# A nanobody against a DUF1636 domain-containing protein

A threonine on one helix of the target, a DUF1636 domain-containing protein from Alphaproteobacteria, is where the starting nanobody's CDR1 and CDR2 meet. Small side chains surround it, and CDR3 reaches across to a neighboring strand. All structures and outcomes here are computed, and none has been checked by experiment.

Target: MHTTLSICITCGMKQRDEQGNKLPNPESEKLAAATTTLLADTDIKVRLVRCISICDTPIAWALQHPQKHTSSFAPATTAEDLAATARAYHASPASKLPKKDMPPAIAPTIISRIPPTE

Starting nanobody: QVQLVESGGGLVQAGGSLRLSCGASGTSGRILNDGWYRQASGKQRELVASIDSDGRTLYADSVKGRFTISRDNAKNTVYLQMNSLKPEDTAVYYCKAYIFEYYPTYDYWGQGTQVTVSS

Modelled complex:
């Protein structure tokens, strides 16, 4: 079982291709690259995903683990804050990461914390 | 198909140097991050060094000051310069690339190259 950090690729984009799909946000790509580098010594999986429906406050991101609350956030702050939050989430024995264990800039950005289904 | 090919491994005396290369082919996507990992016999694969497209790096403590990761964006090639090699550096070295081609992004791994450091 592993922790996944998902970053929205389409968040904040208004431009569309000829099929009507939103173009990728270059800032999401940079954030994912930097966050991946900062977490390279862990088995935390960083991925880019299409819209998670929090598009008005770019960039949206989320942490997931099968046995923990799925936590979503917007806006993203720094790769350092995202990585630190992911490490704390991954290492925590708690299903819901206490706000005191987050970087100060992250706790105000919490959008949702959804209990695991199992 | 994305393929990563490592080269530059081999046998070297302690205190020596090697330079590993990893070339990426079969992709039209953007490589967002590259890494070198190693697996010694009977141990789990561990990070050696990682670099993103803006040059941000992360090194394992055991290699800081001795190893340098770099990349040539024009050639889609990542390098690991290994200096002051120790017998403890003996392992199979794997390159990894985090590539955005389409949706979603995935990690790709090379097949590995053996590095053996004799005392």
């Amino acid at each position: 079982m592993h922790t996944t950090l998902s970053i929205c690729i389409t968040c904040g984009m208004k431009q569309r291709d000829e099929q009507g799909n939103k173009l990728p946000n270059p800032e999401s790509e940079k954030l994912a690259a930097a966050t991946t580098t900062l977490l390279a010594d862990t088995d935390i999986k960083v991925r880019l995903v299409r819209c998670i429906s929090i598009c008005d406050t770019p960039i949206a991101w989320a942490l997931q683990h099968p046995q923990k609350h799925t936590s979503s956030f917007a806006p993203a702050t720094t790769a350092e804050d995202l990585a630190a939050t992911a490490r704390a989430y991954h290492a925590s024995p708690a299903s819901k990461l206490p706000k005191k264990d987050m970087p100060p800039a992250i706790a105000p950005t919490i959008i949702s914390r959804i209990p695991p289904t199992e | 198909q994305v393929q990563l090919v490592e080269s530059g491994g081999g046998l070297v005396q302690a205190g020596g140097s090697l330079r590993l290369s990893c070339g990426a082919s079969g992709t039209s996507g953007r490589i967002l991050n590259d890494g070198w990992y190693r697996q010694a016999s009977g141990k789990q694969r561990e990070l050696v060094a990682s670099i993103d497209s803006d040059g941000r790096t992360l090194y394992a403590d055991s290699v800081k000051g001795r190893f340098t990761i770099s990349r040539d964006n024009a050639k889609n090639t990542v390098y690991l310069q290994m200096n002051s090699l120790k017998p403890e550096d003996t392992a199979v070295y794997y390159c990894k690339a985090y590539i955005f081609e389409y949706y979603p992004t995935y990690d790709y791994w090379g097949q590995g190259t053996q590095v053996t450091v004799s005392s």

Numbering runs sequentially along each chain, without an antibody scheme. Each variant is made from the best design so far, called the parent.

## 1. D52Q and P104Y

The binder's Asp52, in CDR2, rests on target Ala33 and hydrogen-bonds through its backbone to Thr37. Pro104, in CDR3, only grazes target Leu48. With D52Q and P104Y, predicted affinity falls below the parent's.

The variant has no reliable pose, so its contacts are unknown. Both side chains grow, and either could disturb the fit.

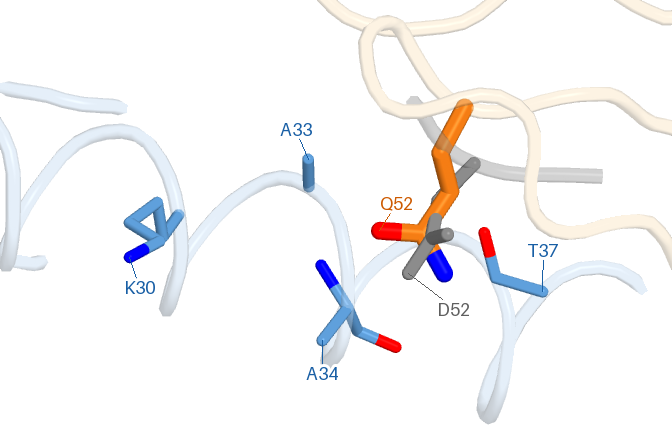
D52Q beside target Lys30, Ala33, Ala34 and Thr37, with the old side chain gray, the new one orange and target residues blue. Dashes in these pictures mark polar contacts in a single prediction; the text goes by what most predictions agree on, which may be fewer bonds.

## 2. T105S

Thr105 of CDR3 lies against target Leu48 and hydrogen-bonds to its backbone. Were the binder to take on T105S, the predicted result would be a loss of binding.

No convincing complex emerges. Serine keeps the hydroxyl but lacks threonine's methyl group, which may support packing or local shape in this loop.

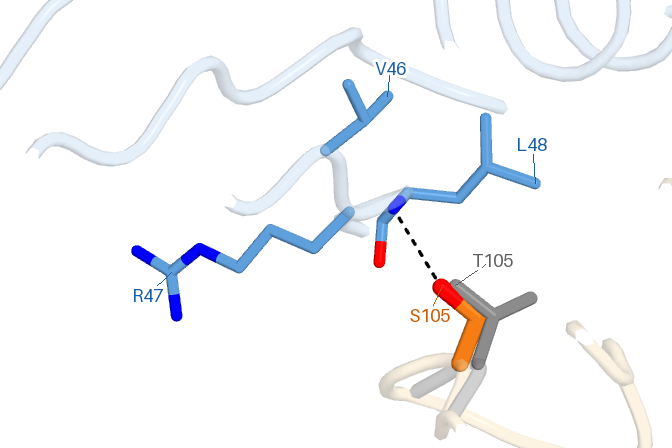
T105S beside target Val46, Arg47 and Leu48.

## 3. N33M and L58Q

In CDR1, Asn33 touches target Thr36 and hydrogen-bonds to Thr37. In CDR2, Leu58 covers target Thr37, Leu38 and Asp41. The N33M/L58Q variant is expected to bind less avidly than the parent.

Its placement is uncertain. Methionine may crowd the helix, or glutamine may be too polar for the surface leucine covers.

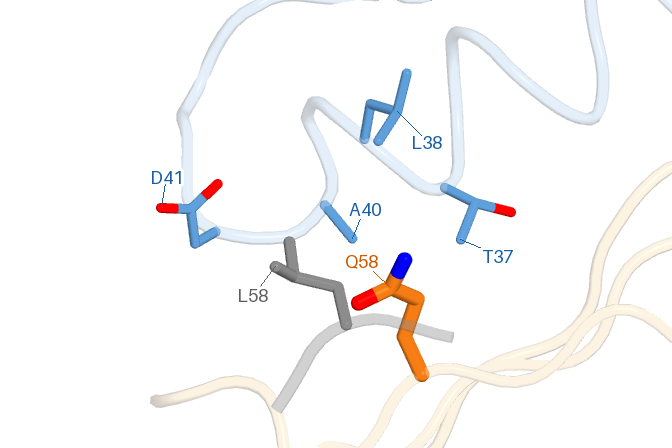
L58Q beside target Thr37, Leu38, Ala40 and Asp41.

## 4. T57Y and Y103D

Thr57 of CDR2 brushes target Thr37, while Tyr103 of CDR3 lies on target Val49 and Arg50. According to the prediction, the T57Y/Y103D variant binds worse than the parent.

The pose is unresolved. Aspartate might pair with Arg50 in principle, but it gives up the ring's broad surface. The added bulk at position 57 could also be responsible.

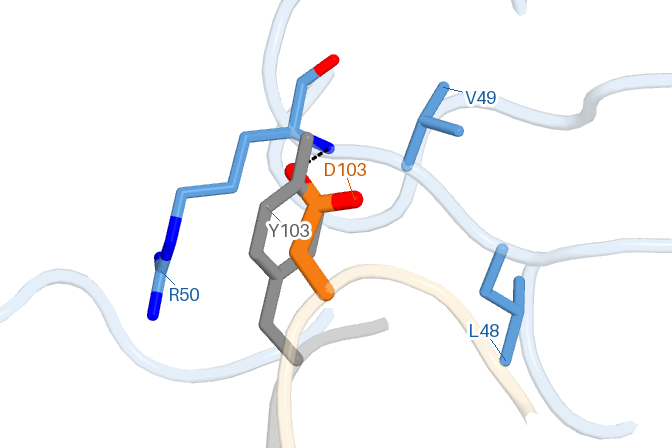
Y103D beside target Leu48, Val49 and Arg50.

## 5. S50P and D52Q

Ser50 of CDR2 sits just within reach of target Thr37 and Ala40, and Asp52 meets target Ala33 and Thr37. Judged against the parent, the S50P/D52Q variant's modelled hold is looser.

Again there is no dependable pose. D52Q has now appeared in two losing pairs, which makes it suspect, though proline could independently distort the binder's strand.

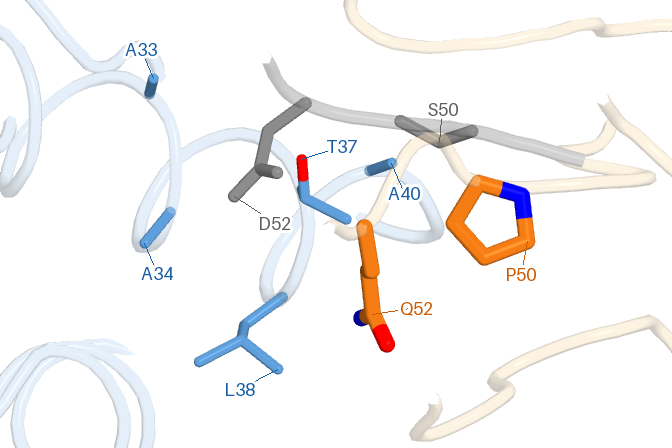
S50P and D52Q, laid onto the parent's pose, beside target Ala33, Ala34, Thr37, Leu38 and Ala40.

## 6. P104Y and T105S

The binder's Pro104 skims target Leu48, and Thr105 both touches that residue and bonds to its backbone. Given P104Y and T105S, predicted binding rises, and this variant becomes the parent.

Tyr104 settles on target Val49 and Arg50, while Ser105 preserves threonine's contacts. The binder's Tyr103 leaves Val49, reaches target Ile9 and Thr10, and hydrogen-bonds to the backbone of Lys22. Since T105S alone is unfavorable, Tyr104 makes the difference in this background, perhaps by adding a ring and freeing the loop from proline's constraint. Whether it needs the serine is untested.

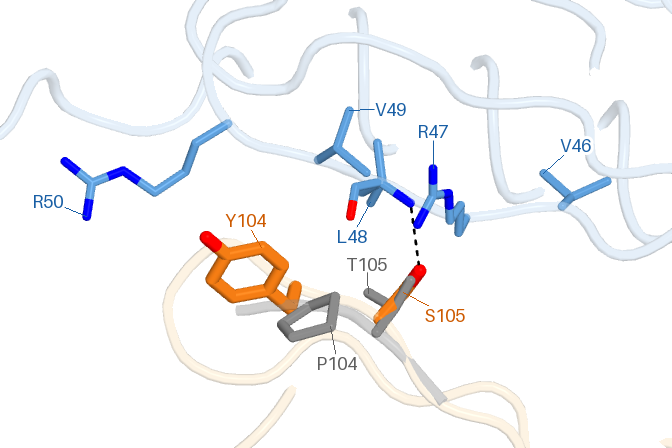
P104Y and T105S beside target Val46, Arg47, Leu48, Val49 and Arg50.

## 7. L58V and Y103A

The binder's Leu58 now rests on target Thr37. Tyr103 spans target Ile9, Thr10, Lys22, Pro24 and Arg50, with its hydrogen bond to the Lys22 backbone. With L58V and Y103A, computed affinity is diminished relative to the parent.

Val58 still reaches Thr37, but Ala103 retains only Arg50. The missing ring is the likelier cause, although the changes are not tested separately.

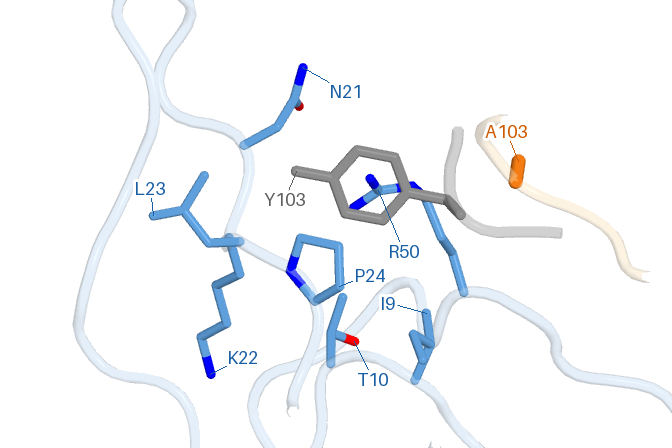
Y103A beside target Ile9, Thr10, Asn21, Lys22, Leu23, Pro24 and Arg50.

## 8. Y98D

Tyr98 of CDR3 bridges the target's helix and strand, touching Ala32, Thr36 and Val46 and hydrogen-bonding to the Val46 backbone. Were the binder to carry Y98D, a large loss of binding would be expected.

No credible pose remains. Aspartate is probably too short to reach that backbone, and it would put a charge against a largely nonpolar patch.

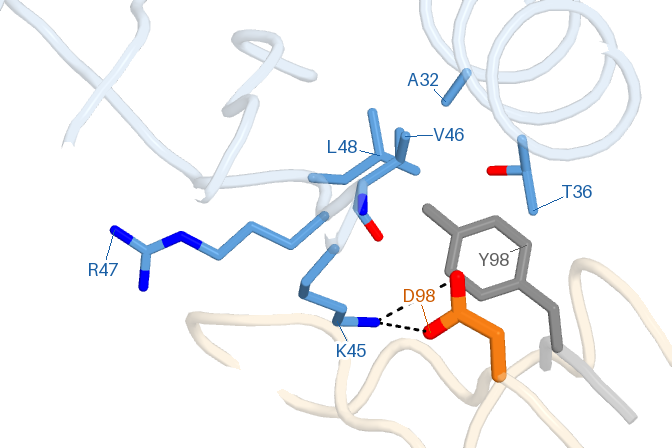
Y98D beside target Ala32, Thr36, Lys45, Val46, Arg47 and Leu48.

## 9. F100L

Phe100 of CDR3 sits among target Ile9, Pro24, Glu29 and Leu48. The F100L variant is predicted to bind far more avidly than the parent, and replaces it.

Leu100 keeps only Glu29 and Leu48, but the binder's Tyr102 now lies on Pro24 and hydrogen-bonds to target Asp17. A smaller hydrophobic side chain may let the loop seat better, even though it touches less of the target itself.

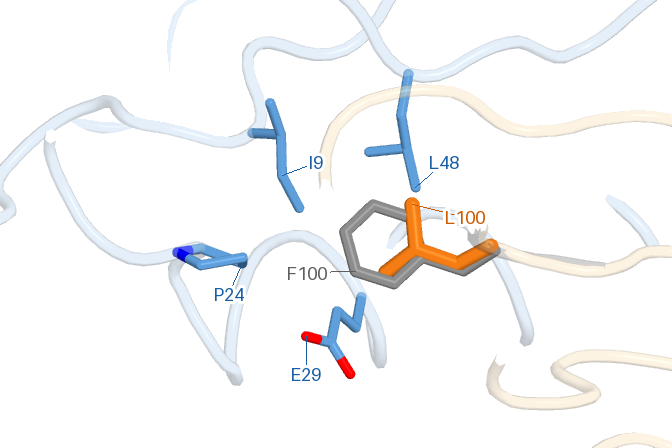
F100L beside target Ile9, Pro24, Glu29 and Leu48.

## 10. Y102R

Tyr102 of CDR3 has its hydrogen bond to target Asp17 and its ring on Pro24. According to the prediction, the Y102R variant binds about as well as the parent, which is kept.

Arg102 forms a salt bridge with Asp17 and leaves Pro24. Nearby, the binder's Tyr104 picks up target Val49 and Tyr103 loses Asn21. The charge pair may be too exposed to water to add much.

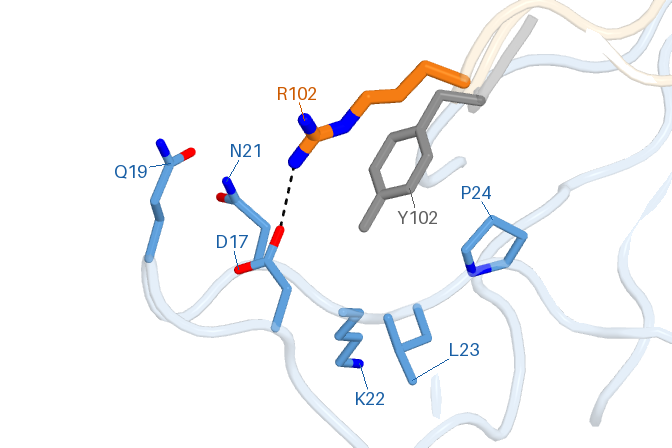
Y102R beside target Asp17, Gln19, Asn21, Lys22, Leu23 and Pro24.

## 11. Y102A

Y102A trims the same binder tyrosine, which contacts target Asp17 and Pro24, to a methyl group. Judged against the parent, the modelled hold is neither firmer nor looser, so Tyr102 stays.

Ala102 only grazes target Ile9 and Pro24. Leu100 gains Ile9, and the binder's Tyr103 and Tyr104 adjust as they do with arginine. Such different side chains performing alike suggests that position 102 contributes little, and that its contacts are not the main benefit of F100L.

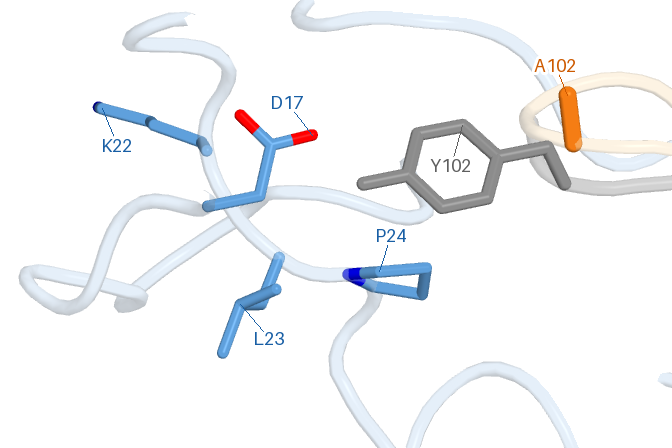
Y102A beside target Asp17, Lys22, Leu23 and Pro24.

## 12. L58F

In this parent, Leu58 of CDR2 lies against target Thr37 and Asp41. Given L58F, predicted binding drops sharply.

The variant cannot be placed with confidence. Phenylalanine is also hydrophobic, so shape is the likely problem: its rigid ring may not fit at the end of the helix.

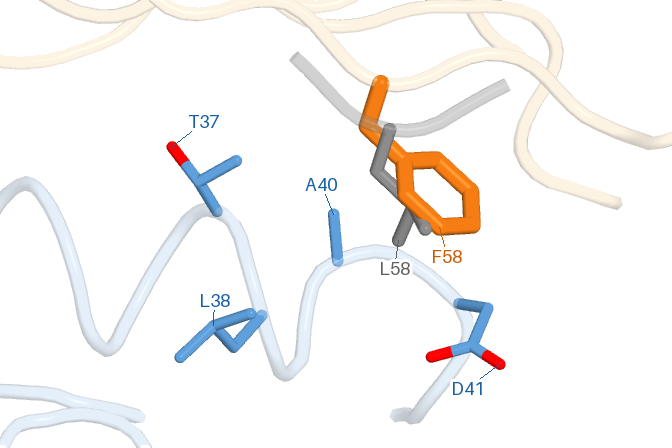
L58F beside target Thr37, Leu38, Ala40 and Asp41.

## 13. D52E

The binder's Asp52 rests on target Ala33. With D52E, computed affinity falls far below the parent's.

Glu52 hardly reaches Ala33, and the whole pose shifts. The binder's Leu32 slides from target Ala33 to Glu29, Asn33 leaves target Thr36, and framework Tyr37 trades its hydrogen bond to the Ala40 backbone for simple contact. Tyr98 picks up target Ala33. Because the charge is unchanged, the extra length probably does the damage, which also fits both D52Q results.

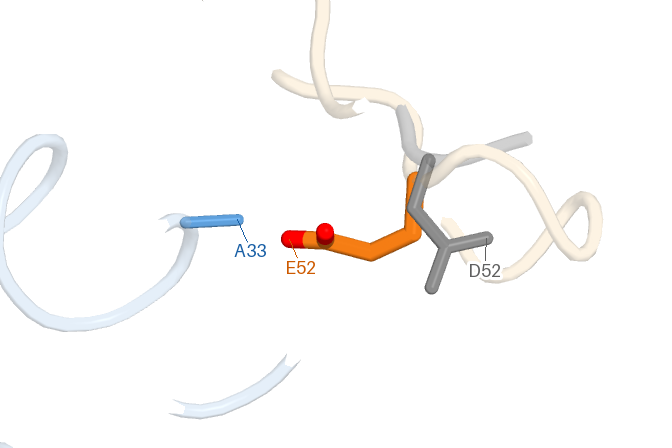
D52E beside target Ala33, with the parent laid onto the new pose.

## 14. N33P and D52Y

The binder's Asn33 meets target Thr36 and Thr37, and Asp52 sits on target Ala33. Were the binder to take on N33P and D52Y, the prediction is a large loss of binding.

No trustworthy pose is found. Tyrosine is much bulkier than the glutamate already disfavored at position 52, and proline may also bend CDR1 out of shape.

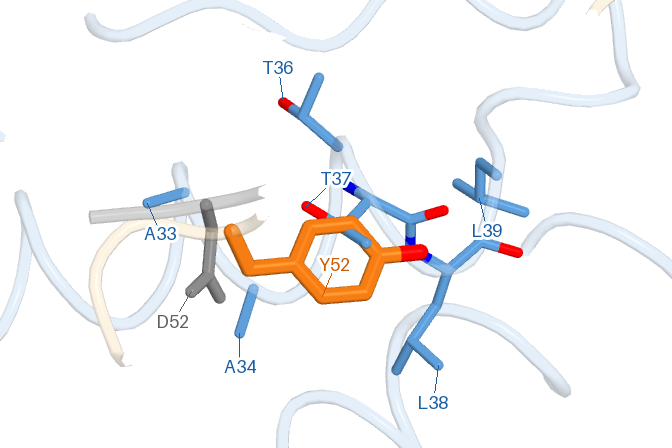
D52Y, laid onto the parent's pose, beside target Ala33, Ala34, Thr36, Thr37, Leu38 and Leu39.

## 15. N33D and Y103N

The binder's Asn33 hydrogen-bonds to target Thr37 and touches Thr36. Tyr103 contacts target Ile9, Thr10, Asn21, Lys22, Pro24 and Arg50, and bonds to the Lys22 backbone. The N33D/Y103N variant is expected to bind far less avidly than the parent.

The pose is indeterminate. Asparagine is unlikely to fill the tyrosine's space, and aspartate may bury a charge against the helix. Either could explain the result.

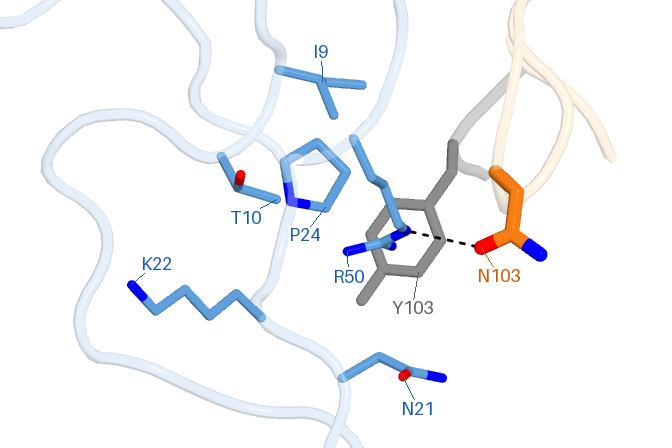
Y103N beside target Ile9, Thr10, Asn21, Lys22, Pro24 and Arg50.

## 16. N33A and I51H

The binder's Asn33 contacts target Thr36 and Thr37, while Ile51 of CDR2 only brushes Thr37. According to the prediction, the N33A/I51H variant binds better than the parent, and it is carried forward.

Both new side chains make only glancing contact, and asparagine's hydrogen bond is gone. The binder's Ser50, however, now bonds to the backbone of target Thr37. Leu100 exchanges target Leu48 for Ile9 and Tyr104 gains Val49, while Arg56 loses Thr37 and Tyr102 loses Pro24. A smaller residue at position 33 may let the helix settle closer, but neither change can be credited alone.

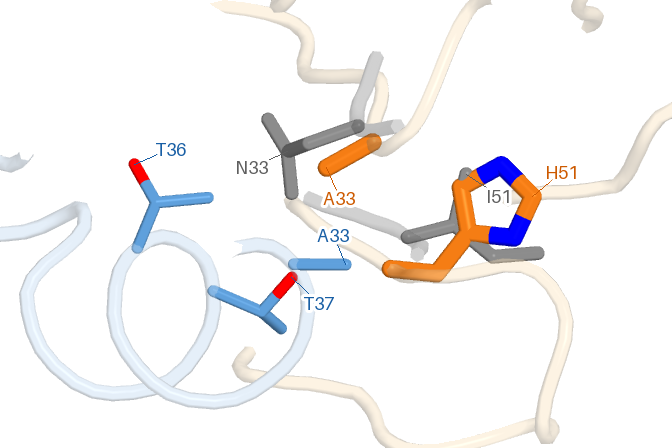
N33A and I51H beside target Ala33, Thr36 and Thr37.

## 17. D54E and R56Y

In CDR2, Asp54 grazes target Lys30. Arg56 lies along target Ala34 and Leu38 and forms a salt bridge with Glu80. Judged against the parent, the D54E/R56Y variant's predicted hold is much looser, and the parent stands.

No reliable complex is obtained. Tyrosine cannot replace the charge pair with Glu80, which seems the likelier cause, though D54E may contribute.

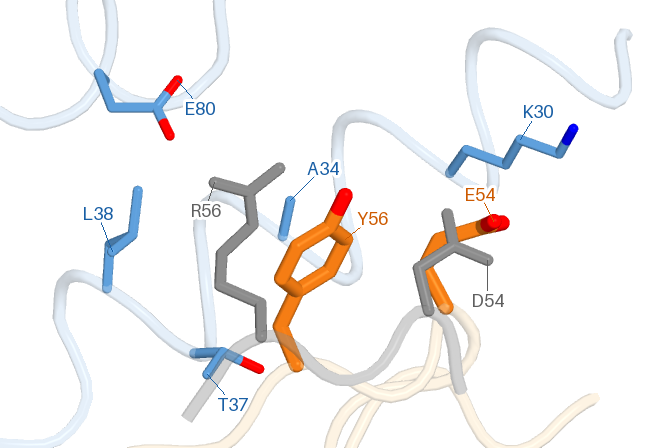
D54E and R56Y, laid onto the parent's pose, beside target Lys30, Ala34, Thr37, Leu38 and Glu80.

## The resulting design

The best design overall is variant 16, which carries N33A, I51H, F100L, P104Y and T105S. It is predicted to bind far better than the starting nanobody, and its interface is modelled with confidence.

Final nanobody: QVQLVESGGGLVQAGGSLRLSCGASGTSGRILADGWYRQASGKQRELVASHDSDGRTLYADSVKGRFTISRDNAKNTVYLQMNSLKPEDTAVYYCKAYILEYYYSYDYWGQGTQVTVSS

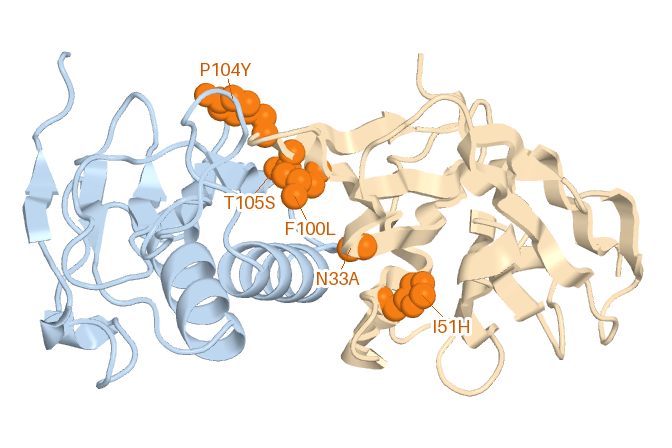
The whole final complex, with the target pale blue, the binder pale orange and side chains that differ from the start as orange spheres.

## What the target wants

Along the target's strand and loops, the predictions favor a CDR3 with tyrosines at 98, 103 and 104. Tyr98 and Tyr103 combine broad packing with hydrogen bonds to the backbones of target Val46 and Lys22, and Tyr104 covers Val49 and Arg50. Ser105 bonds to the Leu48 backbone, but is favored only alongside Tyr104. Leucine is preferred to phenylalanine at binder position 100, while 102 accepts tyrosine, arginine or alanine.

Against the helix, the predictions favor compact side chains: Asp52, Leu58, Ser50 and, in combination with His51, the binder's Ala33. Around them, binder Arg30 and Arg56 pair with target Glu29 and Glu80, Leu32 rests on target Ala33, and framework Tyr37 and Leu47 meet the loop at Ala40 and Asp41.

The clearest changes to avoid, each tested alone, are lengthening binder residue 52, putting a phenylalanine ring at 58 and replacing Tyr98 with aspartate. Shrinking Tyr103 or removing Arg56 also looks unfavorable, though that evidence comes only from paired changes.